The target is the BTB domain of human BTB/POZ domain-containing protein 18.

Target sequence: CDVLLQAEGEAVPAHCCILSACSPFFTERLERERPAQGGKVVLELGGLKISTLRKLVDFLYTSEMEVSQ

Starting minibinder sequence: NSIEILIALVKKIVEIIAAKVEEKLKSGDGDDDSSDAIRSIVEKASEIVDDVREIADDNDDPDADELKDLADDLEDAIDELA

Co-folded model of the target and the binder:
Amino acid sequence: CDVLLQAEGEAVPAHCCILSACSPFFTERLERERPAQGGKVVLELGGLKISTLRKLVDFLYTSEMEVSQ
Amino acid sequence: NSIEILIALVKKIVEIIAAKVEEKLKSGDGDDDSSDAIRSIVEKASEIVDDVREIADDNDDPDADELKDLADDLEDAIDELA
Repeated sequence: CDVLLQAEGEAVPAHCCILSACSPFFTERLERERPAQGGKVVLELGGLKISTLRKLVDFLYTSEMEVSQ
Repeated sequence: NSIEILIALVKKIVEIIAAKVEEKLKSGDGDDDSSDAIRSIVEKASEIVDDVREIADDNDDPDADELKDLADDLEDAIDELA
């Protein structure tokens, strides 16, 4: 994993390629937030509950595994 | 900031549900075996709709209107899948 989605002091690991496929917004934001020394990009989702964030990520990962072209 | 991220994620979920609706219409497979999978997807997506509407209702940002529109789109897609 190369991205951490952070809510309420907890983090959900994710992949840049999956987020960038969702929206060009993520392509630009992930590039701007990239640490100079390498390492993981951290995105803060203040105001979101960790339970909601996990539901969203789980839905995306499950559906991406079943995507037919 | 965090609302923009949420909007991007919910837009993708709407696209996924819409693709599943098209797949259902195209295949014509009305088998009872797929009822459990569809029911699970509907339940998960409905919980996401509820969570998204609550966030939009608690926020006075202009982006909250876009979240409400997306929640409506998601609910419509869920209704067509069910």

All structures and binding outcomes here are computed predictions, with no measured affinities behind them.

## Trial 1

The I16F and D51Y substitutions are predicted to reduce affinity sharply. In the template, initially the starting design, binder I16 rests against target F59 and S63, while binder D51 hydrogen-bonds to target T52 and forms a salt bridge with K55. The variant has no reliable bound model, so crowding by the rings or loss of the carboxylate are only possible explanations. The template is retained.

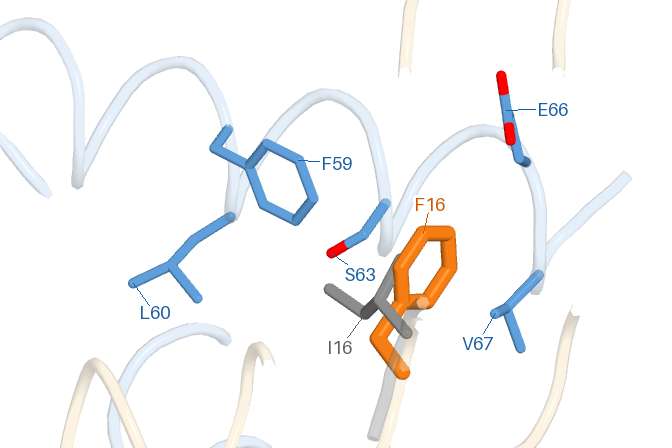
I16F near target F59, L60 and S63, with the old side chain in gray, the new one in orange and target residues in blue. Each close-up shows one of several predicted models, with close polar atoms joined by dashes; the text follows the consensus of the predictions, so the two can differ.

## Trial 2

There is reason to expect that E4Q, A8W and A45E make binding weaker. Binder Q4 leaves target F25, and E45 moves against target F59. W8 adds target S23 to the alanine's contacts with F25 and F26, but binder I5 loses F25 and binder L9 loses F26. The indole may displace its neighbors from this aromatic patch. None of the substitutions is kept.

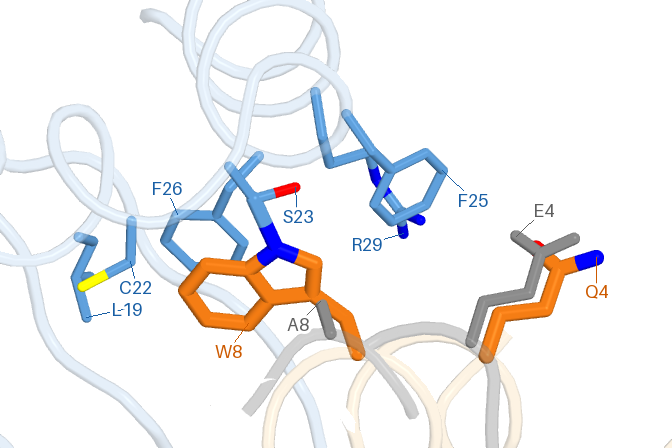
A8W and E4Q near target S23, F25, F26 and R29.

## Trial 3

The binder is modified through I5L, K12M and I48R, and its predicted affinity falls steeply. In the template, binder I5 lies against target F25, F26 and L45, K12 against target C22 and L60, and I48 against target K55, L56 and F59. The variant cannot be placed with confidence. A charged arginine in that largely nonpolar site is a plausible but unisolated cause, and the template stands.

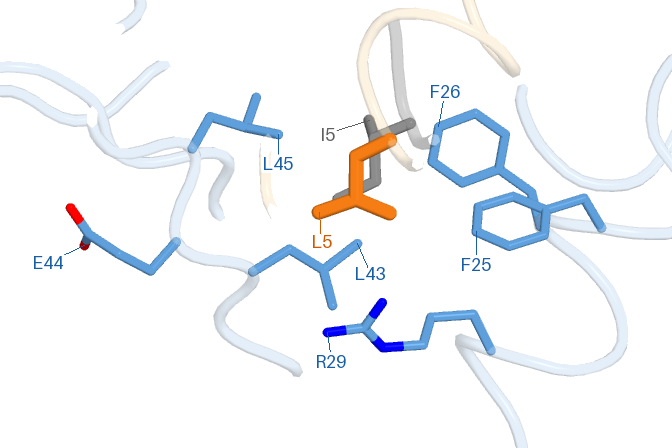
I5L near target F25, F26 and L45.

## Trial 4

In the E4S, E23V and E47K variant, the binder's modelled hold on the target is essentially unchanged. Binder S4 still meets target F25, and position 23 has no persistent contact in either form. Reversing the charge at binder position 47 removes the salt bridge to target K55, which suggests that this pair is dispensable here. The template is unchanged.

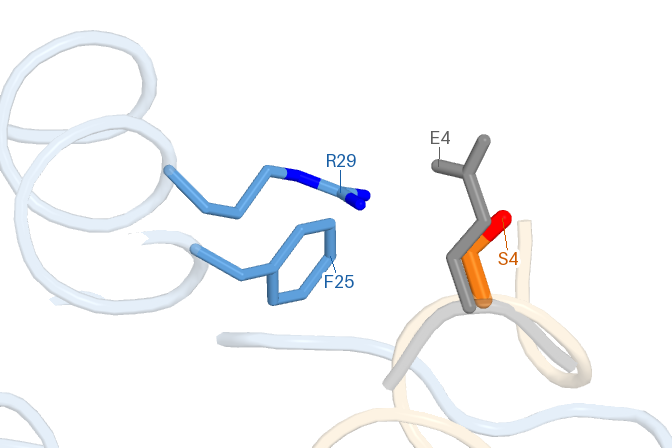
E4S near target F25 and R29.

## Trial 5

Binding is examined for the I5V, A8G and D51H variant, and the prediction is a large loss relative to the template. Binder V5 keeps the isoleucine's partners, but G8 leaves target F25 and only grazes F26. Binder H51 remains beside target T52 and K55 without the hydrogen bond or salt bridge. Those losses, and glycine's tendency to destabilize helices, may outweigh new contacts from binder L9 and I55. The variant is discarded.

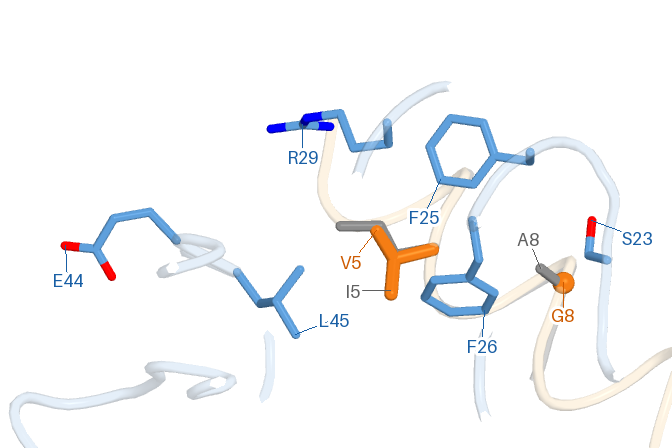
I5V and A8G near target F25, F26 and L45.

## Trial 6

The A8F, I16V and K44L substitutions reduce predicted affinity. Despite its size, binder F8 contacts only target F25, losing F26. The shorter V16 gives up target S63, and binder K12 loses target L60. Binder L44 trades a salt bridge with target D58 for packing against K55, D58 and F59. A poorer fit along the binder's first helix may be responsible. The template is retained.

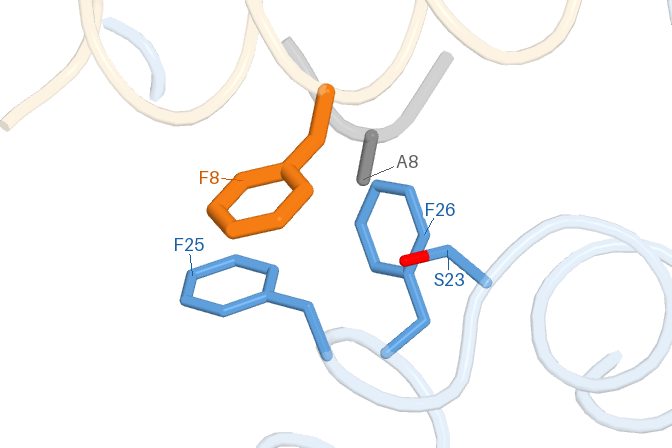
A8F near target S23, F25 and F26.

## Trial 7

There is reason to expect that A45V and D51E make binding neither stronger nor weaker. Binder V45 engages target F59 more fully than alanine does, but binder I16 and I17 lose that ring. E51 exchanges its bonds to target T52 and K55 for a hydrogen bond to the K49 backbone. Gains and losses may cancel, and neither substitution is kept.

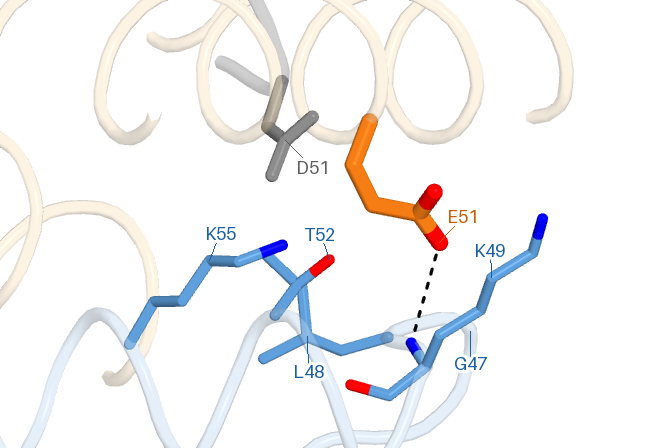
D51E near target K49, T52 and K55.

## Trial 8

The binder is modified through I41L, D51E and I55V, and its computed affinity holds steady. Binder L41 and V55 preserve nonpolar contact with target F59 and L48, respectively. E51 again turns to the backbone of target K49, now also forming a salt bridge with that lysine. An acidic side chain appears to have alternative partners here. The template stands.

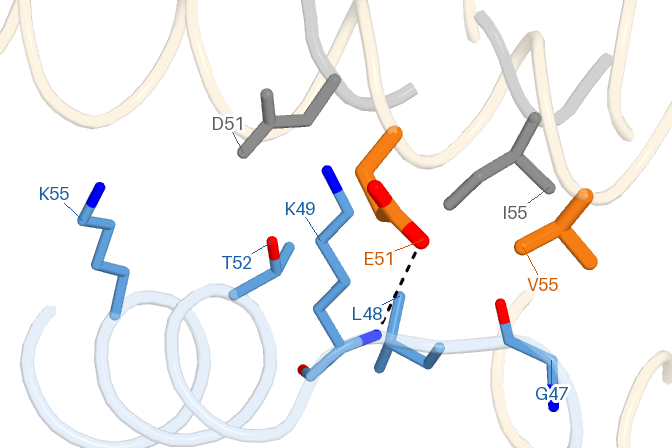
D51E and I55V near target L48, K49 and T52.

## Trial 9

In the E23L and E47D variant, the predicted hold on the target is about the same. Binder position 23 remains outside the interface. The shorter D47 touches target K55 without forming the salt bridge, again at no evident cost. Binder L9 gains contact with target L56, but the variant is not carried forward.

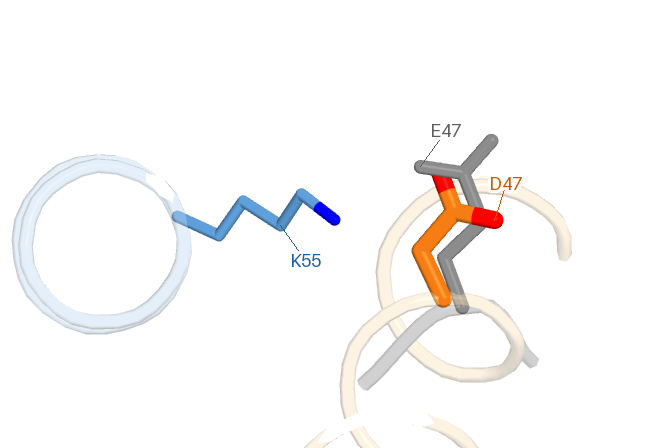
E47D near target K55.

## Trial 10

Binding is examined for the L6I, I13V and K44N variant, and the prediction is a gain over the template. Binder I6 settles against target L48, which the leucine only brushes, and V13 adds target L56 to its contact with F59. N44 abandons the salt bridge to target D58 and lies against K55 and F59.

Binder L9, I16 and I48 also gain target L56, L60 and T52, respectively. Closer seating of both helices may explain the result, although no single substitution can be credited. The variant becomes the template.

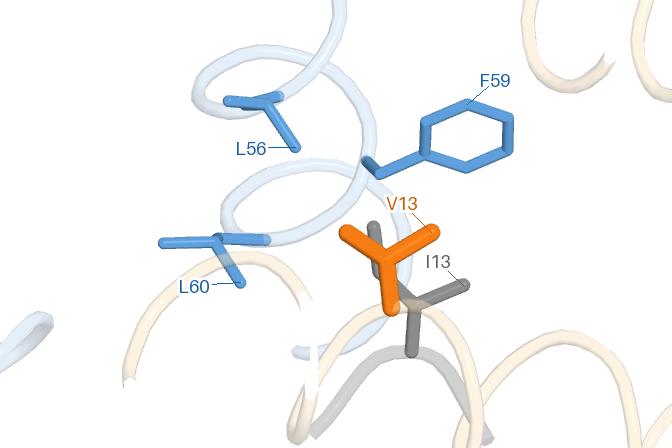
I13V near target L56, F59 and L60.

## Trial 11

The E4D and L9M substitutions are predicted to enhance affinity. Binder D4 preserves the contact with target F25 and the salt bridge to R29 that E4 makes in this template. M9 retains target F26 and L56 and extends to L60, while binder V13 loses L56. The long, flexible methionine may fill this hydrophobic surface better, though its effect is not isolated. Both substitutions enter the template.

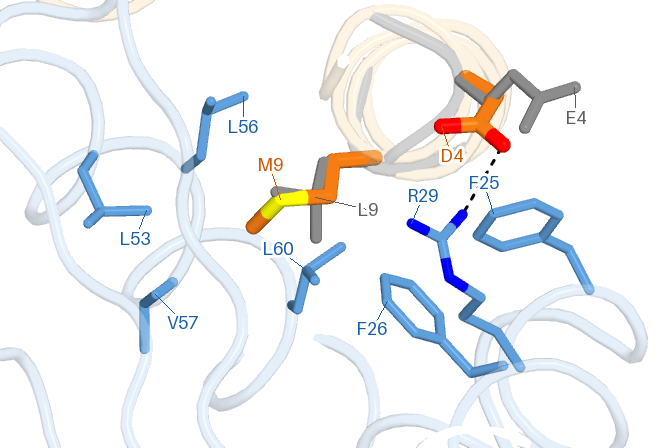
L9M and E4D near target F25, F26, R29, L56 and L60.

## Trial 12

There is reason to expect that I5A, K12R and S40R make binding weaker. Binder I5 spans target F25, F26, R29, L43 and L45 in the template, whereas alanine reaches only the phenylalanines. R12 replaces a salt bridge to target E64 with a hydrogen bond to S63, and binder position 40 stays clear of the target. Lost packing at position 5 is a likely contributor. The template is retained.

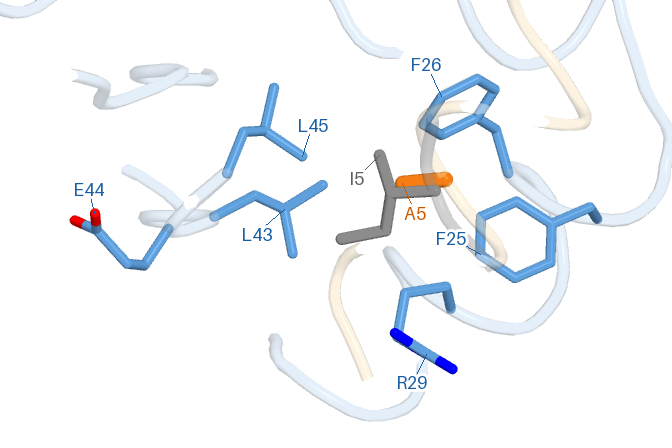
I5A near target F25, F26, R29, L43 and L45.

## Trial 13

The binder is modified through N1S, E47D and E54R, and its predicted affinity rises. Binder S1, like the asparagine, only skims target R29, and D47 here preserves the salt bridge to target K55. The clearest difference is at binder position 54, where a glutamate marginally touching target K49 gives way to an arginine that hydrogen-bonds to the G47 backbone. This bond may underlie the gain. All three substitutions are carried forward.

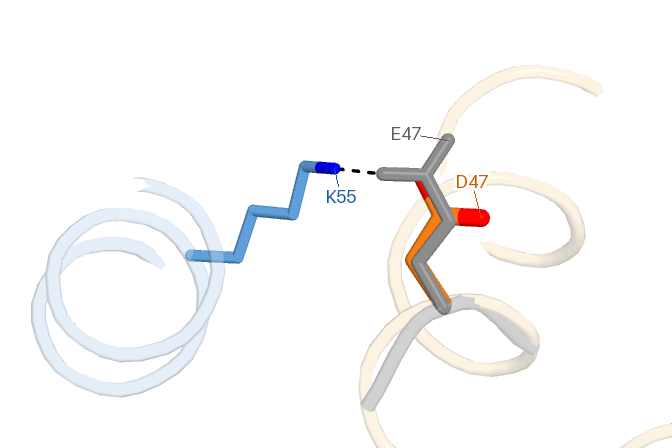
E47D near target K55.

## Trial 14

In the S2D and R54G variant, the modelled hold on the target is weaker. Binder S2 lies against target L45 and hydrogen-bonds to the G46 backbone, whereas D2 makes only glancing contacts, near the like-charged target E44. Binder G54 loses the bond to target G47. Both substitutions thus detach the binder from the same target loop, which probably explains the loss. The template stands.

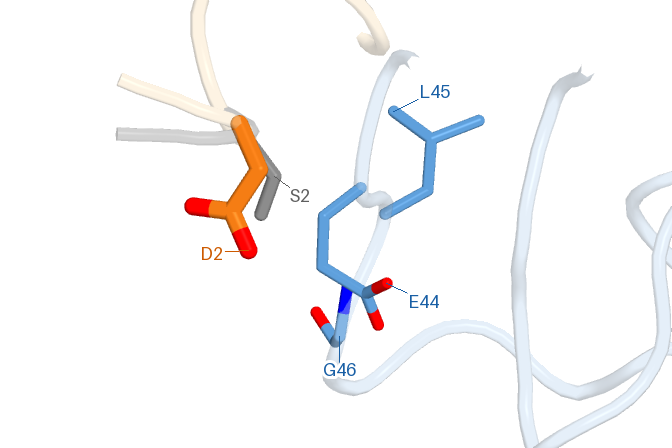
S2D near target E44, L45 and G46.

## Trial 15

Binding is examined for the I5A and K12R variant, and the prediction is a loss relative to the template. Binder A5 again gives up target R29, L43 and L45. Binder D4 loses its salt bridge to R29, and I48 loses target T52. New contacts from binder R12 to target S63 and from M9 to L45 apparently fail to compensate. The loss recurs without S40R, and the pair is not kept.

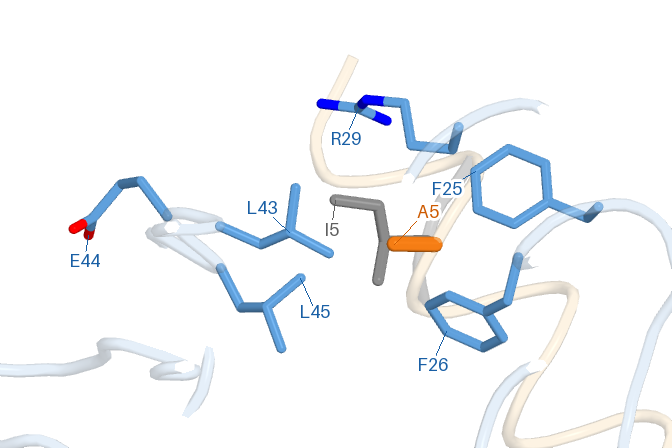
I5A near target F25, F26, R29, L43 and L45.

## Trial 16

The A8E, K12E and D51E substitutions reduce computed affinity. Binder E8 gains a hydrogen bond to target S23 but puts a carboxylate against F25 and F26, while E12 puts another beside target C22 and L60. E51 keeps the bond to the target K49 backbone but loses the one to T52. Since earlier D51E variants are neutral, partial burial of the new charges is the likelier cause. The template is unchanged.

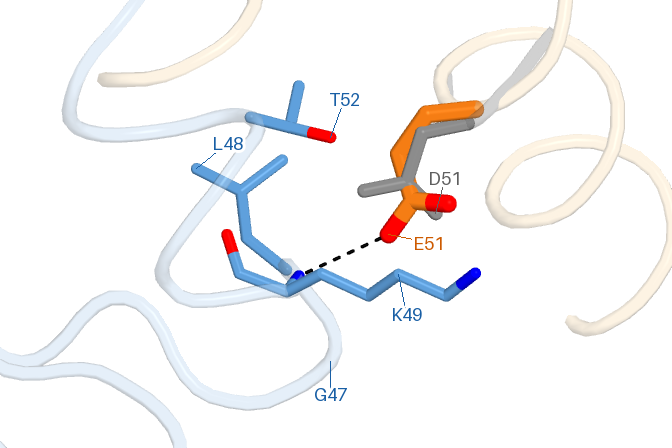
D51E near target K49 and T52.

## Trial 17

There is reason to expect that D4E and I5A make binding weaker. Binder E4 lacks the salt bridge to target R29, and A5 again touches only target F25 and F26. Binder S2, I16 and I48 lose their links to target G46, L60 and T52, respectively. The recurring loss with I5A, now without K12R, points toward position 5, although the substitution is never tested alone. The variant is discarded.

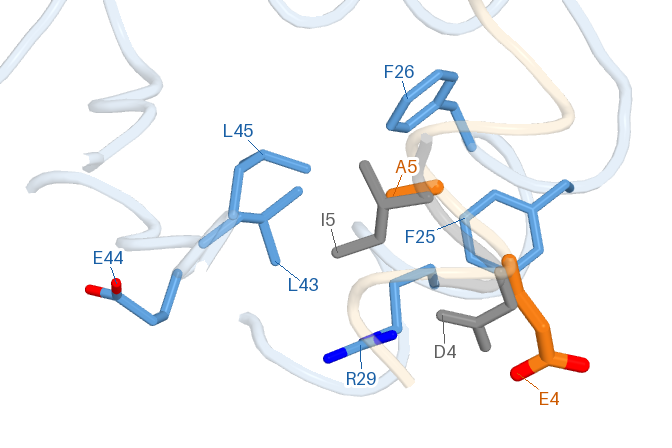
I5A and D4E near target F25, F26, R29 and L45.

## Trial 18

The binder is modified through K12I, D51E and R54N, and its predicted affinity falls. Binder I12 adds target S23 to C22 and L60, but E51 loses the hydrogen bond to target T52 and N54 no longer reaches target G47. Binder I16 and I48 also lose target L60 and T52, respectively. The missing hydrogen bonds and looser packing may both contribute. The template is retained.

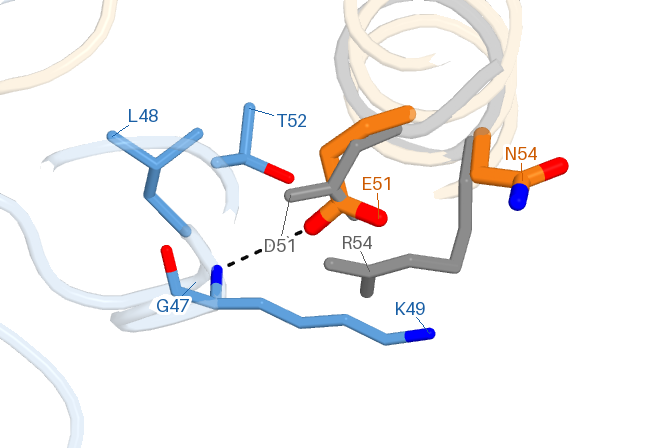
D51E and R54N near target G47, K49 and T52.

## Resulting design and target preferences

The best design is the trial 13 variant, which carries N1S, E4D, L6I, L9M, I13V, K44N, E47D and E54R. It has a confidently modelled interface and is predicted to bind far better than the starting design.

Its sequence is: SSIDIIIAMVKKVVEIIAAKVEEKLKSGDGDDDSSDAIRSIVENASDIVDDVRRIADDNDDPDADELKDLADDLEDAIDELA

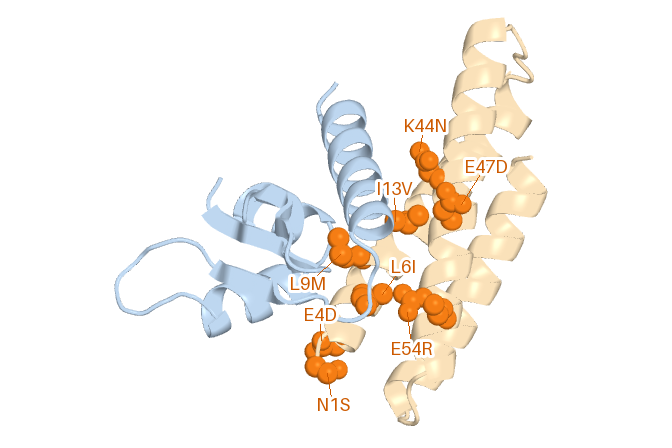
The whole final complex, with the target in pale blue, the binder in pale orange and side chains that differ from the start as orange spheres.

The predictions favor an aliphatic binder face with polar contacts at its edges, though every trial combines substitutions and individual preferences are inferred. Binder I5 and A8 cover target F25 and F26, with I5 extending to L43 and L45. Binder M9 spans target F26, L53, L56 and L60. Binder V13, I16, I17, I41, N44, A45 and I48 surround target F59, while binder I6 and I55 meet target L48.

At the edges, the favored design uses serine at position 2 and arginine at 54 to hydrogen-bond to the backbone of target G46 and G47. An acidic residue at binder position 51 suits target K49 and T52. Binder D4 and K20 pair with target R29 and E66, although salt bridges from binder positions 44 and 47 appear dispensable.

The predictions argue against shrinking binder I5, replacing A8 with glycine or an aromatic or acidic residue, exchanging K12, putting a ring at position 51, or removing the hydrogen bonds from S2 and R54. Each of these changes occurs only in variants predicted to bind more weakly.